# Fitting a minibinder to a phage pre-tape measure protein

Let's begin with a phenylalanine. It sits in a loop of our target, a phage pre-tape measure protein from Alphaproteobacteria, and a helix of our 94-residue minibinder lies against its ring. All the structures and binding effects here are model predictions, so experiments might tell a different story.

The target: MALKYTVKTKDVKDGDEVVGSVHGLSFNAIVGLINLNREVVETLFNKFSGREAESITDTEISAVGMEMLETAPLFVAQVIAEATDAFDGYDPKDENAVNPLDTIMSMPLGLQLAFLQEIMPLTFNAGGGVKKMLALALKASQGASQSGN

The starting binder: SEARRRALEQRLDRLERLLEELRRGPPDADPEEAQRLVAALQDVVDLPAEGSPGLPPTRPPIPPPDDEEALRRFEHRYYAIAEGIAKQVRAELA

Here is the predicted structure of the unmutated complex.
Amino acid sequence: MALKYTVKTKDVKDGDEVVGSVHGLSFNAIVGLINLNREVVETLFNKFSGREAESITDTEISAVGMEMLETAPLFVAQVIAEATDAFDGYDPKDENAVNPLDTIMSMPLGLQLAFLQEIMPLTFNAGGGVKKMLALALKASQGASQSGN
Amino acid sequence: SEARRRALEQRLDRLERLLEELRRGPPDADPEEAQRLVAALQDVVDLPAEGSPGLPPTRPPIPPPDDEEALRRFEHRYYAIAEGIAKQVRAELA
């Protein structure tokens, strides 16, 4: 008998139109994102070092998200794709298929930020899980600094 | 740095070969061969964990061959990510 857990989701809207639905990232998804994007995640962890996660506002999530869109657009796309299960429908052998990461990166900046704003609370709980969860995930991935030189 | 550029070039070359092989492969390919190609792609896409000797890298397990839908979804996911990485590396090398 499997554990009966129904994942919490939130709709993301563009004006009045629902354009997608997100769930929180699991711990394993976060560790996987770290394995793919170690330097980006270490930078994020350092930005939240010394901060209580409960003090992180939507405005601060937007500011960090804007920085990540400039410096690591593929990472942001991966976060959104994980939270929306966007890979489930992708078949690269279909000649008409569009890579979901490309679709996500083509969305307006404000919409990508709206997705991140909904994903963050679902993933970390308002009780301050961001710093602790990132530290644990970095440790699990052996979060030692990867030389980027 | 020159070492970084060579590493990126080697990674890109390997990614492009694996992506082409996966894209052009028959849909009914031998499941053991499909798993081998997906494992090779996962190795190139997931960075190995460093600085914690003896701790295994945290990777999603590759689905068994008798769960065709899960294996296909897993392949398509890593293909999408690898394609994104290849574009990023190509842009960096340009």

That ring is the target's Phe87. The binder's third helix covers it and the target's nearby Tyr90, while binder loops reach the target's Asn35 and Lys93. A script chooses the mutations, always in the binder, and we compare each mutant with the parent, the best design so far.

## 1. Gly54→Ser

With Gly54→Ser, the complex is predicted to stay about as strong as before. Neither residue at this loop position makes steady contact with the target, so the new hydroxyl has no partner there. We keep the parent.

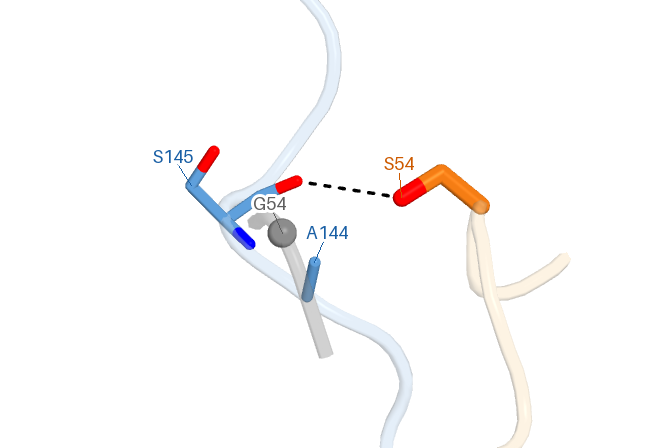
Gly54→Ser near the target's Ala144 and Ser145, with the old binder laid onto the new pose; the old residue is gray, the new orange and the target's blue. Dashes in these pictures mark polar contacts in a single prediction; some don't hold up in repeat predictions, and the text doesn't count them.

## 2. Arg23→Phe, Pro26→Gly, Ile85→Gly

Together, Arg23→Phe, Pro26→Gly and Ile85→Gly make predicted binding far worse, and the mutant cannot be placed with confidence. In the parent, Arg23 hydrogen-bonds to the backbone of target Pro92, Pro26's backbone bonds to target Lys93, and Ile85 grazes target Leu74. Phenylalanine cannot replace arginine's bond, and the glycines may loosen both loop and helix, but we cannot separate these effects.

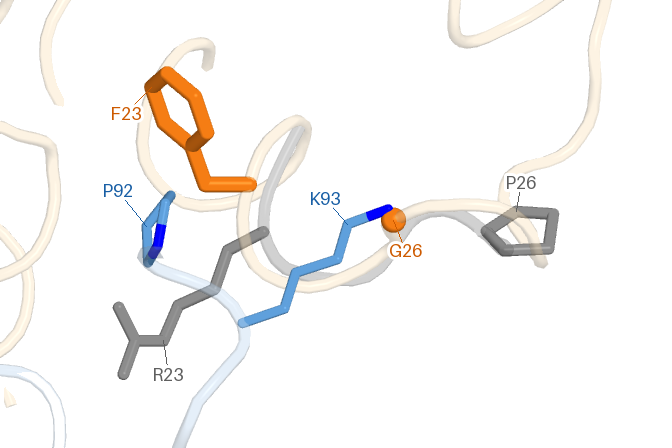
Arg23→Phe and Pro26→Gly beside the target's Pro92 and Lys93, with the mutant laid onto the parent's pose.

## 3. Tyr78→Gln

What Tyr78→Gln does to predicted binding is strengthen it. Yet neither side chain at this third-helix position steadily touches the target. Elsewhere, binder Leu55 settles against target Ala144, so the effect may be indirect; the contacts don't really explain it. This mutant becomes the parent.

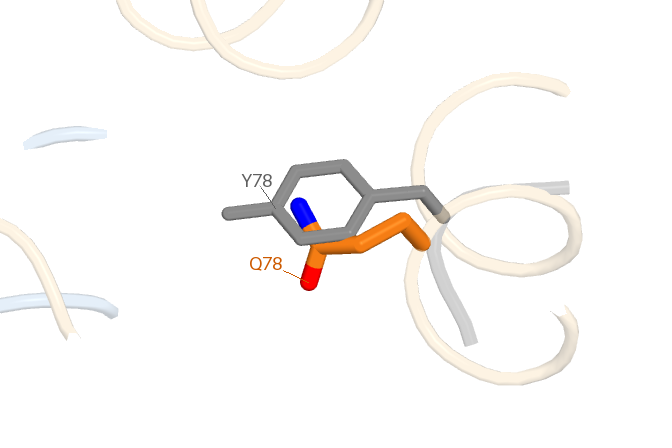
Tyr78→Gln, with no target residue close enough to draw.

## 4. Leu55→Val, Ala80→Ser, Glu83→Tyr

Owing to Leu55→Val, Ala80→Ser and Glu83→Tyr, the modelled complex weakens sharply. Val55 only brushes target Ala144. Ser80 keeps alanine's contacts and adds a hydrogen bond to target Asn99, but brings a hydroxyl up against the target's Phe87 and Tyr90. Tyr83 merely rests on that asparagine, losing glutamate's hydrogen bonds to it and to Tyr90. Either helix change could be costly, and the parent stays.

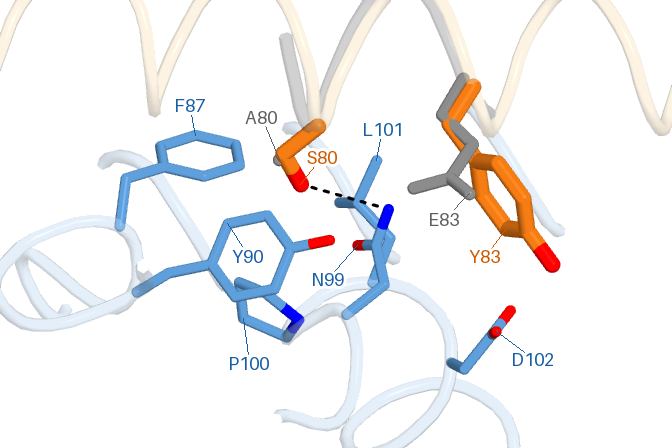
Ala80→Ser and Glu83→Tyr among the target's Phe87, Tyr90 and Asn99.

## 5. Thr58→Ile

Thr58→Ile leaves the binder's predicted hold essentially unchanged. This loop residue stops packing on target Val31, and binder Leu55 leaves target Ala144. The hydrogen bond to target Asn35 survives, since it comes from the backbone. We don't carry the mutation forward.

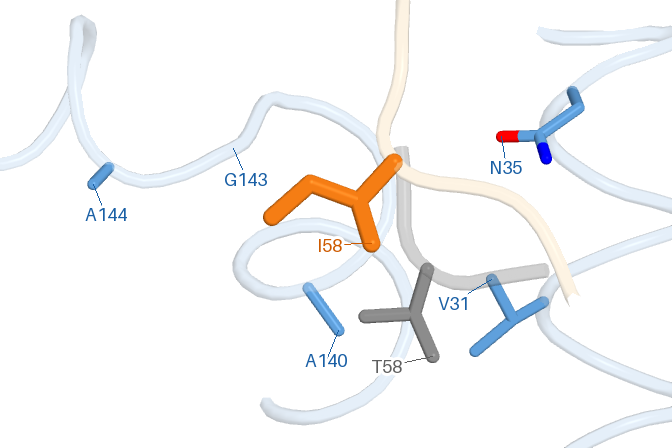
Thr58→Ile near the target's Val31, Asn35 and Ala140.

## 6. Leu55→Val, Ile81→Leu, Glu83→Asp

The effect of Leu55→Val, Ile81→Leu and Glu83→Asp is to strengthen predicted binding. Leu81 keeps isoleucine's packing on the target's Leu36 and Phe87 and also reaches the target's Gln78. Asp83 still bonds to target Asn99, though it loses Tyr90 and sits near the like charge of target Asp102. Val55 has no steady contact.

Now look at the binder's long loop: Leu47 gains packing on target Leu36, and the backbones of Leu47 and Pro48 bond to target Arg38. Better seating of helix and loop may explain the gain, though no single mutation can claim it. All three enter the new parent.

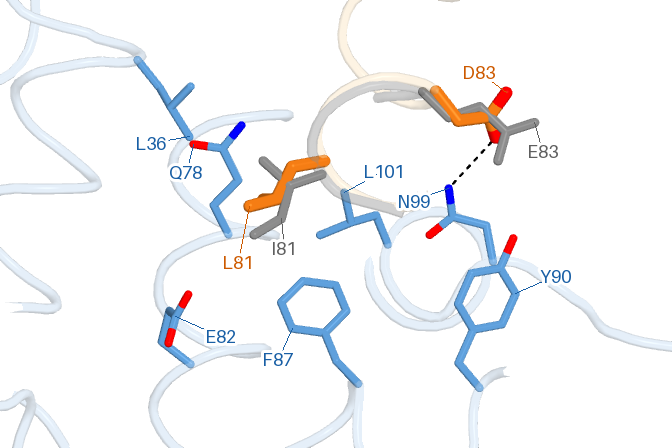
Ile81→Leu and Glu83→Asp among the target's Leu36, Gln78, Phe87 and Asn99.

## 7. Leu81→Met

After Leu81→Met, the computed complex holds much as before. Methionine covers the target's Leu36, Gln78 and Phe87 and extends to its Glu82. Another flexible, greasy side chain apparently fits, but the extra reach brings no clear benefit. Leucine stays.

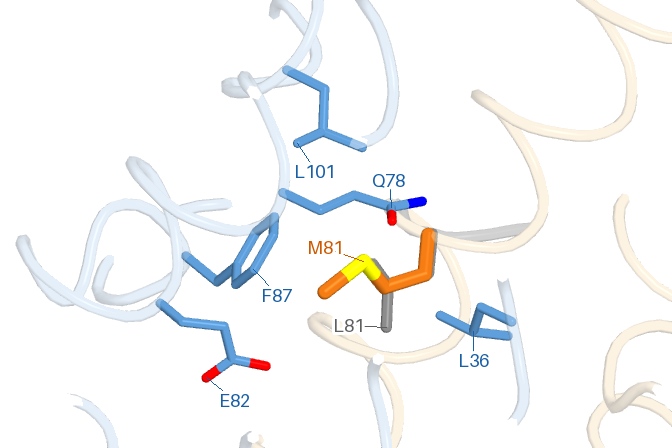
Leu81→Met against the target's Leu36, Gln78, Glu82 and Phe87.

## 8. Arg73→Lys

With Arg73→Lys, the binder is expected to bind about equally well. In the parent, this third-helix arginine forms a salt bridge with target Asp88, whereas lysine finds no steady partner. That suggests the bridge contributes little, as is common where water competes. The parent is unchanged.

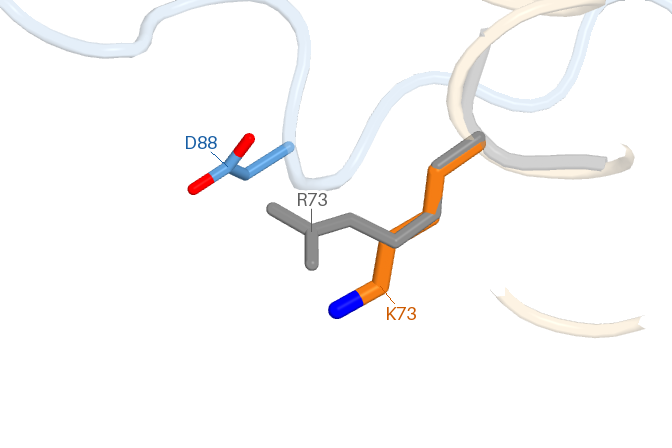
Arg73→Lys beside the target's Asp88.

## 9. Gly54→Ser, Val55→Leu, Thr58→Ile

Combining Gly54→Ser, Val55→Leu and Thr58→Ile weakens predicted binding. Positions 54 and 55 have no steady contact before or after. In this parent, however, Thr58 bonds to the backbones of the target's Ala140 and Ser141 and packs on that serine. Isoleucine keeps only the backbone bond to target Asn35, and binder Asp46 and Leu47 lose contacts with the target's Asn35 and Leu36.

The mutations at 54 and 58 were each harmless earlier. Perhaps threonine now has more to lose, or perhaps the combination is responsible.

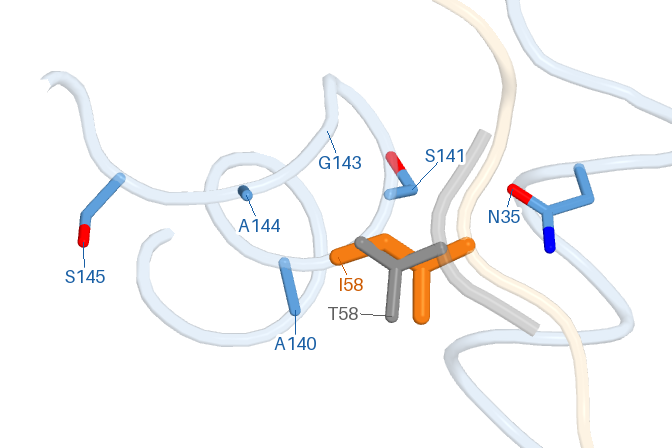
Thr58→Ile near the target's Asn35, Ala140 and Ser141.

## 10. Asp46→Phe, Leu47→Asn, Tyr79→Ile

Owing to Asp46→Phe, Leu47→Asn and Tyr79→Ile, the predicted complex weakens. Phe46 spreads from target Asn35 onto Leu36 and Arg38, but Asn47 loses leucine's packing and backbone bonds along that same stretch. On the third helix, Ile79 keeps target Pro92 and gives up target Tyr90. The pose shifts, and new contacts, such as binder Leu22's backbone bond to target Lys93, evidently don't compensate.

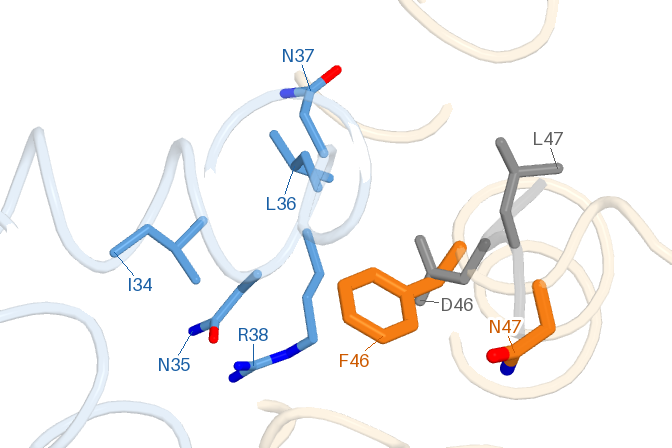
Asp46→Phe and Leu47→Asn along the target's Asn35, Leu36 and Arg38, with the old binder laid onto the new pose.

## 11. Gln88→Phe

Gln88→Phe makes the binder a poorer predicted partner. Glutamine, late in the third helix, rests on target Leu74, and the ring adds the target's Pro73 and Met105. That looks like a good hydrophobic match, but binder Asp46 and Leu47 lose contacts with the target's Asn35, Leu36 and Arg38. Bulk here may unseat the loop, so we keep glutamine.

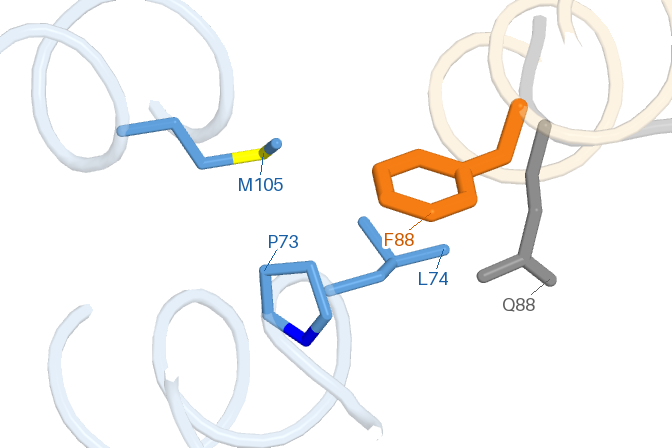
Gln88→Phe against the target's Pro73, Leu74 and Met105.

## 12. Pro56→Asn, Arg77→Tyr, Leu81→Thr

What Pro56→Asn, Arg77→Tyr and Leu81→Thr do to modelled binding is weaken it greatly. Asn56 gains a hydrogen bond to target Asn35, which binder Asp46 and Leu47 let go. Tyr77 still lies on target Phe87 but cannot make arginine's salt bridge to target Glu82. Small, polar Thr81 hardly reaches the surface leucine covered. The losses along the helix plausibly outweigh the new bond.

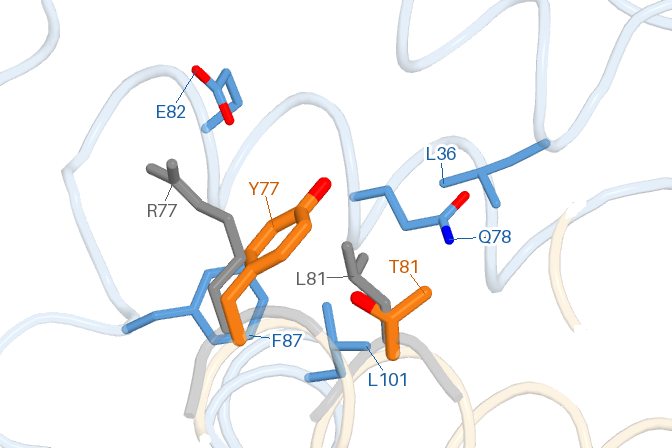
Leu81→Thr and Arg77→Tyr facing the target's Leu36, Glu82 and Phe87.

## 13. Arg23→Tyr, Arg73→Tyr, Gln88→Tyr

With Arg23→Tyr, Arg73→Tyr and Gln88→Tyr, the complex is predicted to be much weaker, and it adopts a different pose. Tyr23 leans on target Lys93 instead of bonding to target Pro92. Tyr73 loses the bridge to target Asp88, and Tyr88 adds target Met105 to its contact with Leu74. Since losing that bridge cost little before, suspicion falls more on positions 23 and 88.

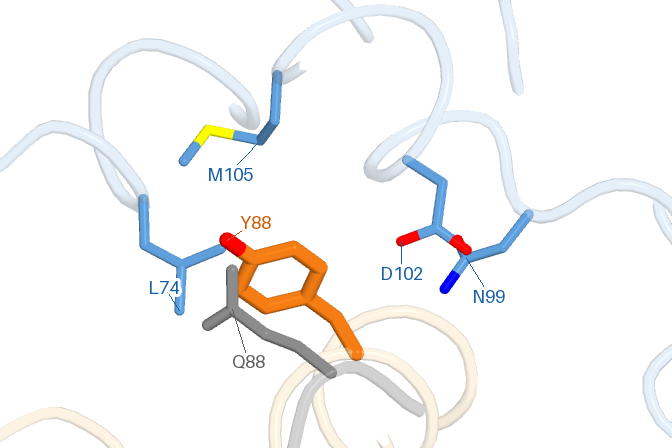
Gln88→Tyr near the target's Leu74 and Met105, with the old binder laid onto the new pose.

## 14. Arg23→Leu, Gly25→Ala, Ala80→Met

Arg23→Leu, Gly25→Ala and Ala80→Met make predicted binding far worse, with no reliable placement of the binder. Leucine cannot make arginine's bond to target Pro92, and alanine may restrict the loop backbone that holds target Lys93. Methionine needs much more room than alanine against the target's Phe87 and Tyr90. Any of these could contribute.

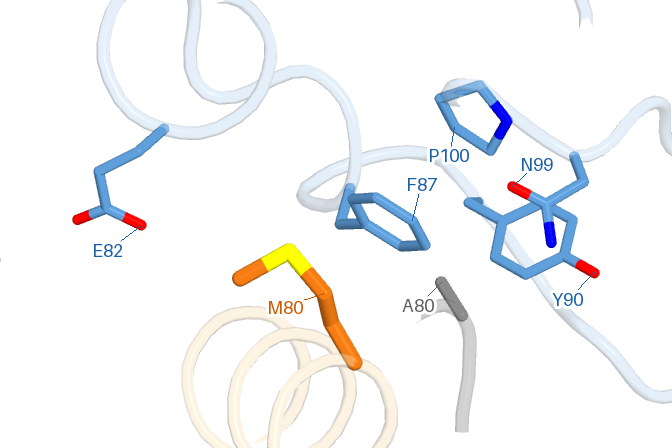
Ala80→Met beside the target's Phe87, Tyr90 and Asn99.

## 15. Ala80→Val

Ala80→Val, on its own, sharply weakens predicted binding and leaves the pose uncertain. Alanine tucks its methyl against the target's Phe87 and Tyr90 while its backbone bonds to target Asn99. Branched valine probably prevents that close approach. The serine and methionine mutants fit this reading, although both carried other mutations.

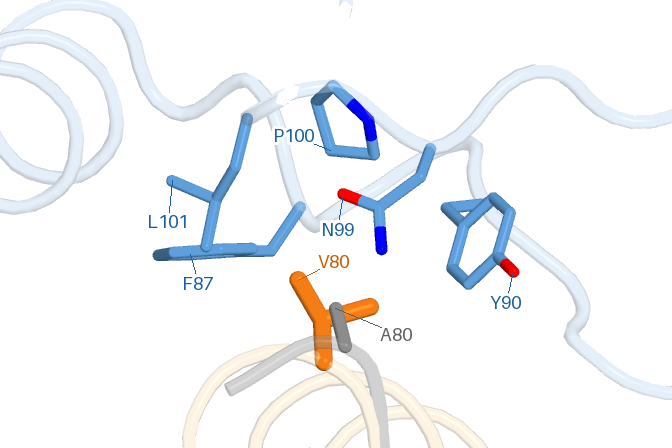
Ala80→Val among the target's Phe87, Tyr90 and Asn99.

## 16. Leu22→Ala, Gly25→Glu, Leu81→Phe

Under Leu22→Ala, Gly25→Glu and Leu81→Phe, the computed complex weakens. Position 22 only skims target Lys93 either way. Glu25 forms a salt bridge with that lysine, but the backbone bonds from positions 25 and 26 disappear. Phe81 keeps target Leu36 and trades the target's Gln78 and Phe87 for Leu74, while binder Val45 loses Leu36. The rigid ring may fit poorly, though it isn't tested alone.

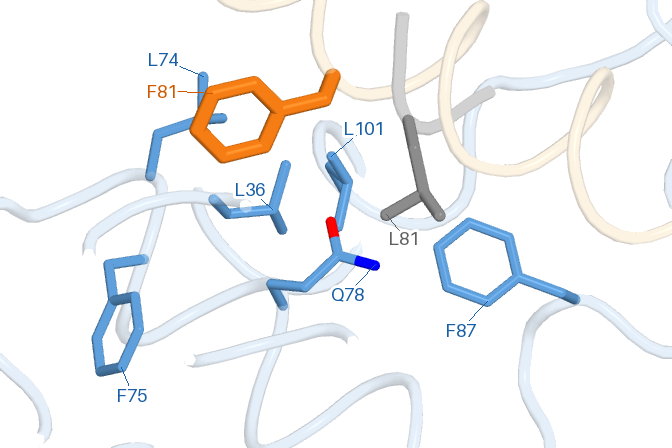
Leu81→Phe among the target's Leu36, Leu74, Gln78 and Phe87.

## What this target wants

Our best design is mutant 6, carrying Leu55→Val, Tyr78→Gln, Ile81→Leu and Glu83→Asp. It is predicted to bind better than the start, with a confidently modelled interface.

Its sequence: SEARRRALEQRLDRLERLLEELRRGPPDADPEEAQRLVAALQDVVDLPAEGSPGVPPTRPPIPPPDDEEALRRFEHRQYALADGIAKQVRAELA

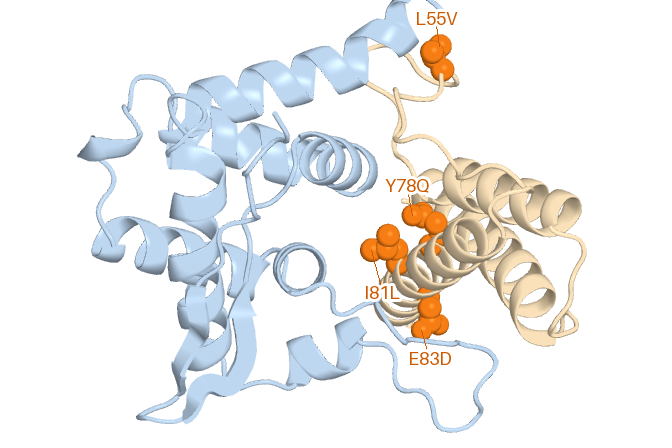
The final complex, with the target pale blue, the binder pale orange and the side chains that differ from the start as orange spheres.

The predictions favor a helix lying close against the target's Phe87 and Tyr90, with tiny alanine at binder position 80 and leucine or methionine at 81. Around them, the best design has His76 and Tyr79 on target Tyr90, Arg77 paired with target Glu82, Lys87 paired with target Asp102, and a short acid at 83 bonding to target Asn99. These supporting residues are not tested singly.

On the flanks, the predictions favor keeping Leu47 and Thr58, whose loop follows target Asn35, and Arg23, Gly25 and Pro26 at the target's Pro92 and Lys93, though that evidence comes from combined mutations. Binder positions 54 and 73 tolerate modest changes.

They argue against anything larger at binder position 80, against rings at 88, and more tentatively against threonine or phenylalanine at 81. A new contact is worth little if it costs the binder its close fit elsewhere.